# Designing a minibinder for a GIY-YIG nuclease family protein

The starting design is a 64-residue minibinder that rests its first helix, the following loop and part of its second helix against a GIY-YIG nuclease family protein from Pseudomonadota.

Target: MYILKHGVKRNPERRWALPDRIFFGHGACAILAGAYLEHPPLEGFYAERILPAEDFSGNHIYVTDGVVAFDYHGYSGRDRLLEHHRKGWASRHPGWQCAIARVEFDLLDTAQLNQRKMLGPDQYLHDPVARACRFLQRVDHREAAARAFAIANGSKPAGAQSAAARLQGALR

Starting design: MTEEEIEEAALEVKDIAEFHPEDLEEVRRIAEPALRKVSKEDFEKVMSLLPEKVGDYLRKNYFN

On helix 1, binder Asp15 and Ile16 meet target Arg21, while binder Phe19 nestles among target His73, Ser76, Leu81 and His84. In the loop, binder Glu22 and Asp23 form salt bridges with target Arg80 and Arg147, respectively.

All structures and outcomes here are computed, not measured. Each design mutates the incumbent, the best binder so far, and is compared with it. Residues belong to the binder unless marked as the target's.

## Helix 1 and the acidic loop

Do I16L and S39P improve affinity? Ile16 lies against target Arg21, while Ser39, in a later loop, has no lasting target contact.

Prediction: Yes, modelled affinity improves, and this design becomes the incumbent. Leu16 reaches target His73 as well as Arg21, and Pro39 stays off the interface. Glu12 gains a salt bridge to target Arg21, while Glu22 loses its own to target Arg80. Leucine's fit is the likelier cause, though this pair cannot establish that.

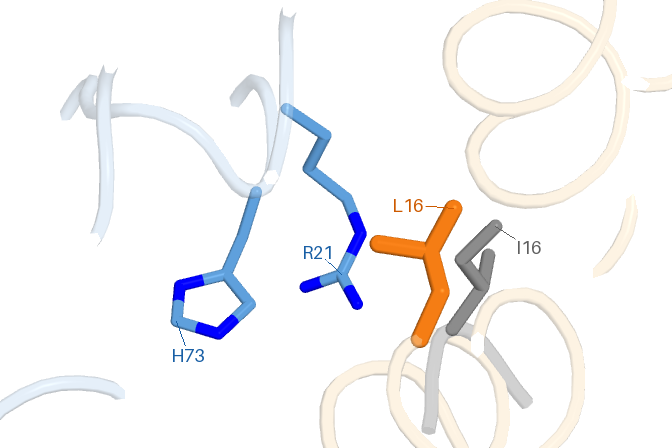
I16L beside target Arg21 and His73, with the old side chain gray, the new one orange and target residues blue. Each close-up shows one of several predicted models, with close polar atoms joined by dashes; only those that persist from model to model count as bonds in the text.

Should I welcome or worry about E22D with E26K? Glu22 touches target Ile151. Glu26, on helix 2, hydrogen-bonds to the backbone of target Tyr75 and pairs with target Arg147.

Prediction: Binding is predicted to worsen greatly, with no reliable pose. Placing lysine beside an arginine plausibly turns attraction into repulsion, but shortening residue 22 may contribute.

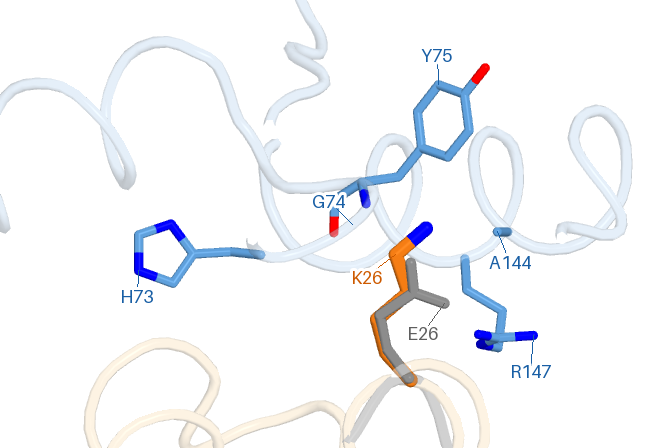
E26K overlaid on the earlier pose, near target Tyr75 and Arg147.

What's the likely effect of D23S? In the loop, Asp23 rests against target Ile151 and Arg147, forming a salt bridge with the latter.

Prediction: Likely a loss in binding. Ser23 only grazes target Ile151, and Glu26 loses its bond to target Tyr75. The negative charge probably helps hold this stretch in place.

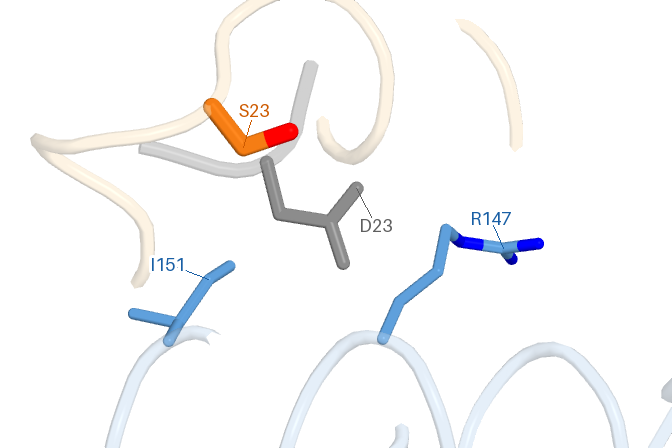
D23S beside target Arg147 and Ile151.

Do D15T and L16N improve affinity? On helix 1, Asp15 bonds to the backbone of target Met1 and Tyr2 and pairs with target Arg21. Leu16 leans on target Arg21 and His73.

Prediction: No, computed affinity drops sharply. Neither replacement keeps a stable contact, and Ile30 parts from target Arg21 and Gly74. Removing a charge and a hydrophobic side chain together probably loosens the helix.

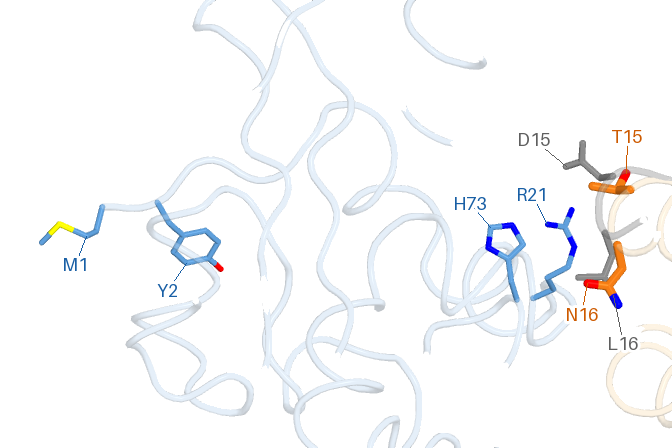
D15T and L16N near target Met1, Tyr2, Arg21 and His73.

Is E25Q cause for hope or concern? Glu25, on helix 2, lies against target Arg147.

Prediction: Binding is expected to weaken. Gln25 keeps that contact, but Glu12 loses its salt bridge and Ile30 leaves target Gly74. Local packing does not explain the result, though the acid may attract target Arg147 even without a direct salt bridge.

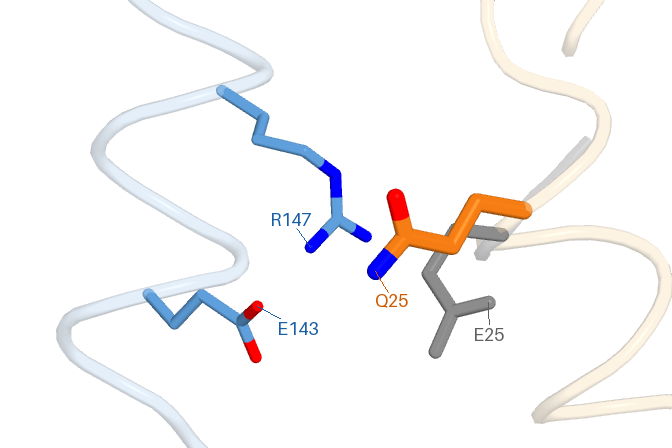
E25Q near target Glu143 and Arg147.

## The surface around target His73

What's the likely effect of F19N with D23N? Phe19, ending helix 1, contacts target His73, Ser76, Leu81 and His84. Asp23 pairs with target Arg147 and touches target Ile151.

Prediction: Likely weaker binding. Asn19 hydrogen-bonds to target Ser76 but no longer reaches target Leu81, and Asn23 keeps only target Ile151. Either the shorter reach or the missing charge could be responsible.

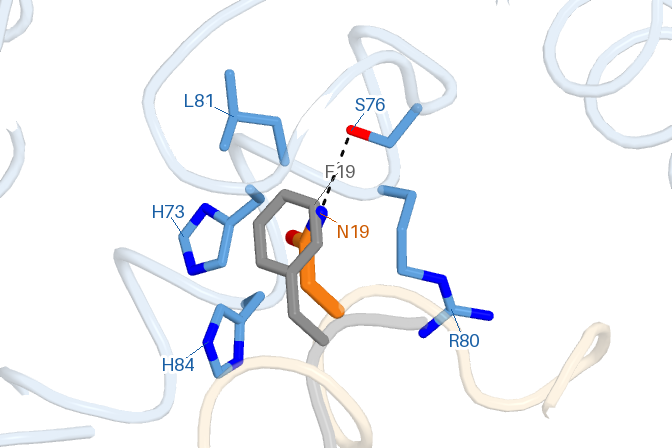
F19N among target His73, Ser76, Leu81 and His84.

Does restoring isoleucine with L16I improve affinity? Leu16 touches target Arg21 and His73.

Prediction: No, predicted affinity drops. Ile16 misses target His73, Glu12 loses its salt bridge, and Asp15 releases target Met1. Because Pro39 remains, this isolates leucine's benefit, which may come from branching farther from the backbone.

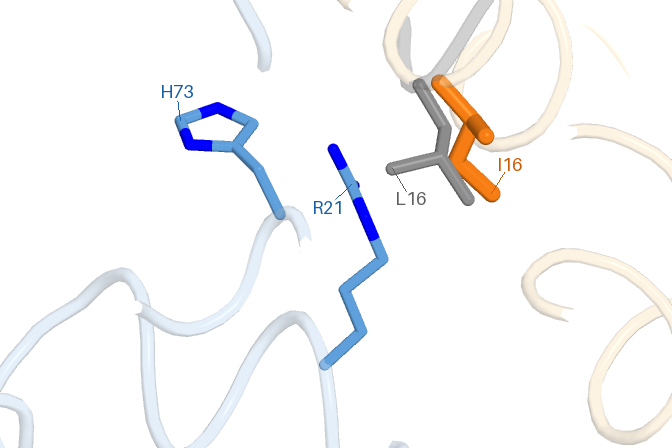
L16I beside target Arg21 and His73.

Should I welcome or worry about E18R, F19V and E26A? Glu18 and Phe19 make backbone hydrogen bonds to target Arg80, and Phe19 occupies the site by target His73 and Leu81. Glu26 holds target Tyr75 and Arg147.

Prediction: Binding is predicted to be far worse, and the binder cannot be placed with confidence. Valine may be too short and alanine cannot make Glu26's side-chain bonds, but the three effects are inseparable here.

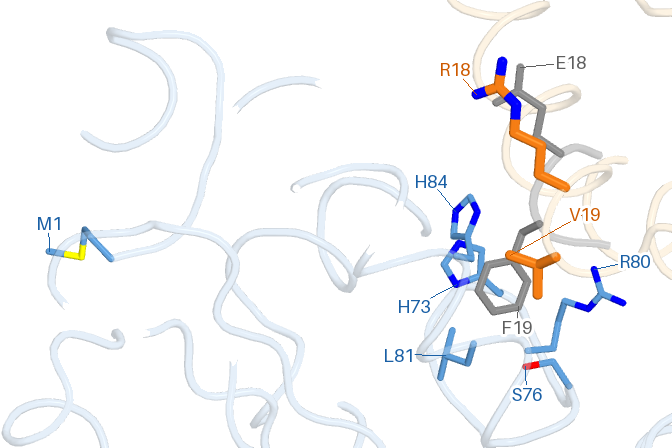
F19V and E18R near target His73, Arg80, Leu81 and His84.

What's the likely effect of I30V? Ile30, on helix 2, sits against target Arg21, His73 and Gly74.

Prediction: Likely a gain in binding, so the incumbent takes on Val30. It retains target Arg21 and His73, and Arg29 now touches target Val139. The smaller side chain may let the helix settle better, although the contacts offer no clear explanation.

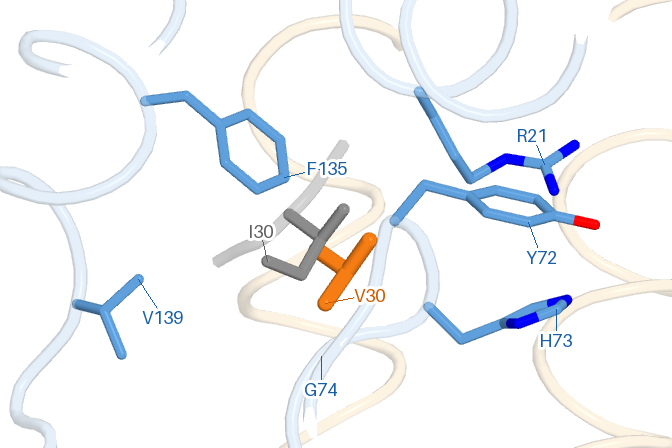
I30V near target Arg21, His73, Gly74 and Val139.

Does F19R improve affinity? Phe19's ring is surrounded by target His73, Ser76, Leu81 and His84.

Prediction: Yes, modelled affinity improves, and Arg19 is carried forward. It keeps all four neighbors, adds a salt bridge to target Asp71, and hydrogen-bonds to target His73, Ser76 and the Gly74 backbone. Asp15 also gains bonds to target His73 and His84. Arginine's long stem apparently replaces the ring's packing, while its charged tip satisfies polar groups that phenylalanine cannot.

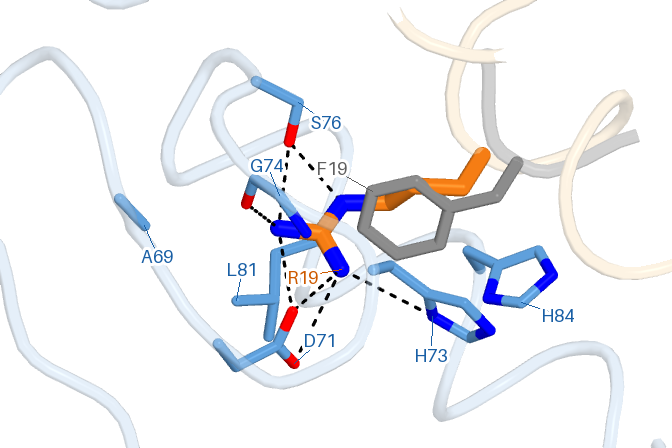
F19R among target Asp71, His73, Gly74, Ser76, Leu81 and His84.

## Helix 2 and the flanks of the site

Is E26W cause for hope or concern? Glu26 links the backbone of target Tyr75 with target Arg147.

Prediction: Binding is expected to fall steeply. Trp26 trades both bonds for contact with target Ala144, and the binder shifts. Arg19 loses its bonds to target His73 and Gly74, and His20 its bond to target Tyr75. Bulk seems a poor substitute for a well-placed carboxylate.

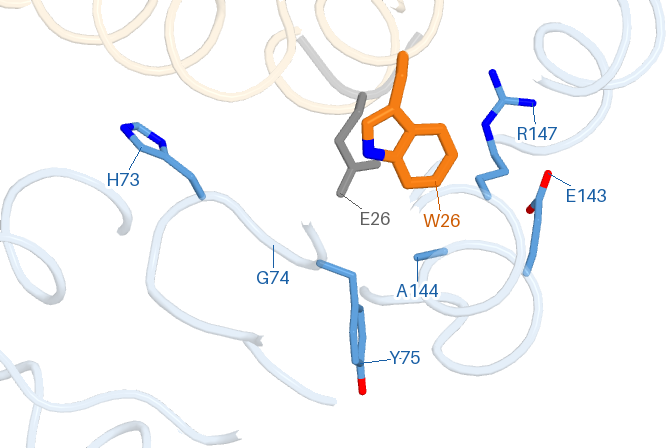
E26W near target Tyr75, Ala144 and Arg147.

What's the likely effect of E3Q, E12L and R29L? On helix 1, Glu3 has no regular partner, while Glu12 touches target Ile22 and pairs with target Arg21. On helix 2, Arg29 meets target Val139 and lies near target Arg147.

Prediction: Likely stronger binding, and all three join the incumbent. Leu12 gives up the salt bridge but keeps a backbone bond to target Arg21 and nestles against target Tyr2 and Ile22. Leu29 just brushes target Arg147, and Gln3 remains free. Glu4 and Glu8 engage target Lys5 and Tyr2, respectively. Hydrophobic packing and relief of repulsion between arginines may both help, but neither is tested alone.

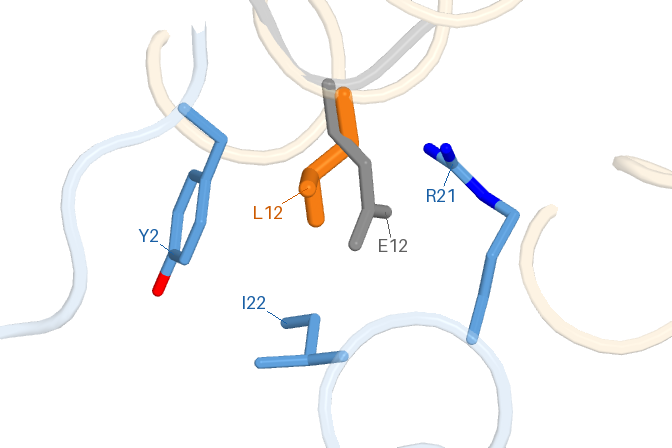
E12L beside target Tyr2, Arg21 and Ile22.

Do L16I, H20Q and D23E improve affinity? Leu16 touches target Arg21 and His73. In the loop, His20 bonds to the backbone of target His73 and Tyr75, and Asp23 pairs with target Arg147.

Prediction: No, computed affinity drops a long way, leaving no trustworthy pose. L16I is already unfavorable alone, and replacing the histidine ring or lengthening the acid may further upset the loop's bonding geometry.

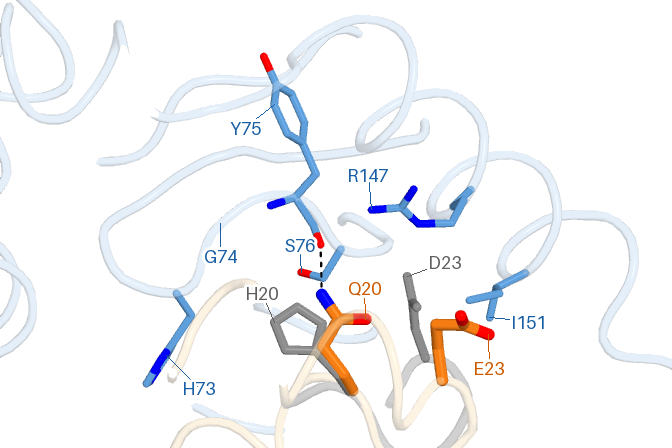
H20Q and D23E near target His73, Tyr75, Arg147 and Ile151.

Should I welcome or worry about D15Y with L16N? Asp15 now bonds to target His73 and His84, and Leu16 rests on target Arg21 and His73.

Prediction: Binding is predicted to worsen severely, and the binder's placement is uncertain. Both designs containing Asn16 fare very poorly, suggesting a need for a hydrophobic residue there, but both also remove Asp15.

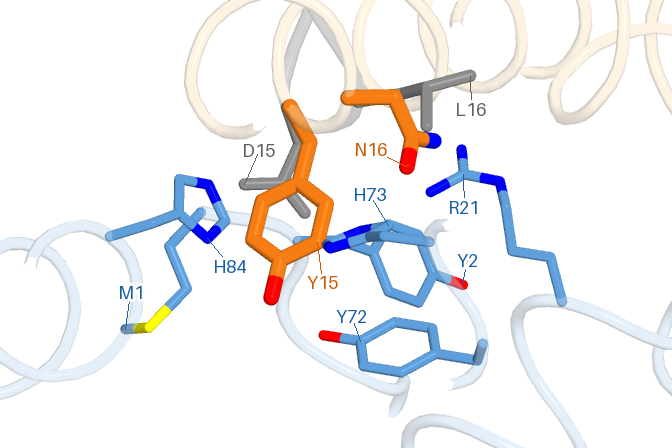
D15Y and L16N overlaid on the earlier pose, near target Arg21, His73 and His84.

What's the likely effect of E26L? Glu26 still bonds to target Tyr75 and Arg147.

Prediction: Likely a large loss in binding, with no dependable pose. Leucine is roughly glutamate's size, so the missing charge and hydrogen bond are the probable cause.

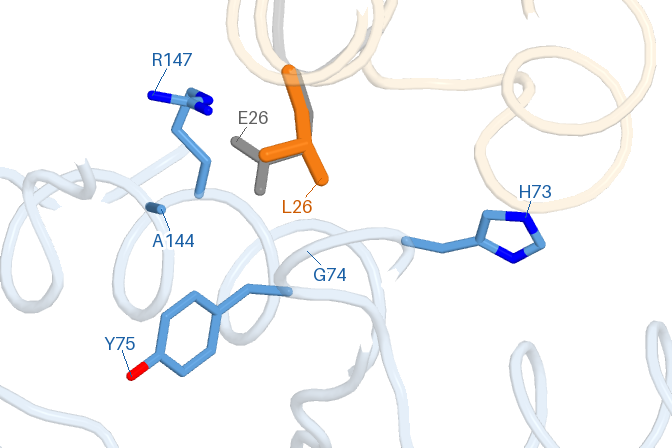
E26L overlaid on the earlier pose, near target Tyr75 and Arg147.

Does P33Y improve affinity? Pro33, on helix 2, only skims target Arg138.

Prediction: No, predicted affinity drops. Tyr33 reaches target Asp20, but the contacts do not explain the loss.

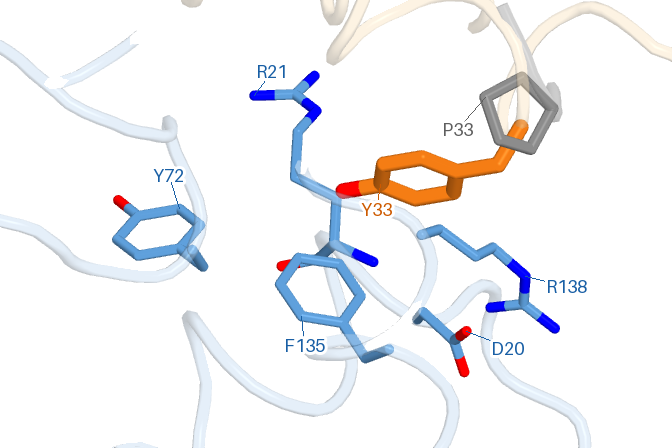
P33Y near target Asp20 and Arg138.

## The whole interface

The best design overall carries E3Q, E12L, I16L, F19R, R29L, I30V and S39P. It is predicted to bind far better than the start, with a confidently modelled interface.

Final design: MTQEEIEEAALLVKDLAERHPEDLEEVRLVAEPALRKVPKEDFEKVMSLLPEKVGDYLRKNYFN

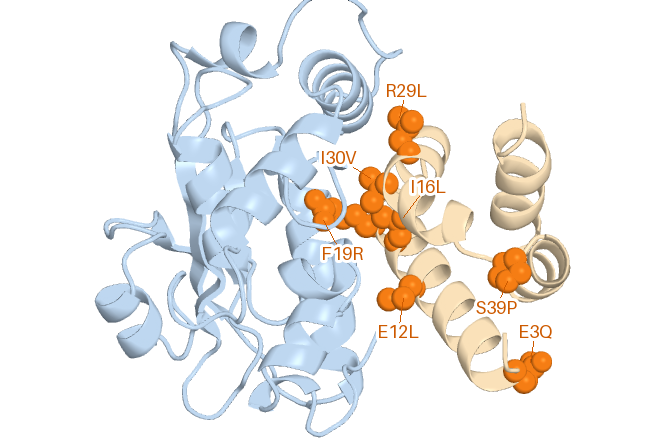
The final complex, with the target pale blue, the binder pale orange and side chains that differ from the start as orange spheres.

What does this target want from a binder? Along helix 1, the predictions favor arginine at 19, long enough to pack while pairing with target Asp71, and leucine at 16 against target Arg21 and His73. Valine suits position 30 on that same patch. The favored design also has Asp15 bonding to the target's histidines, His20 bonding to its backbone, and leucines at 12 and 29, though these are only tested in combinations.

Around target Arg147, the predictions favor acids: Asp23, Glu25 and especially Glu26, which also holds the backbone of target Tyr75. They argue against neutralizing those acids, putting a hydrophobic residue at 26, returning isoleucine to 16 or placing tyrosine at 33. Combinations that shorten residue 19 or replace both Asp15 and Leu16 are also disfavored.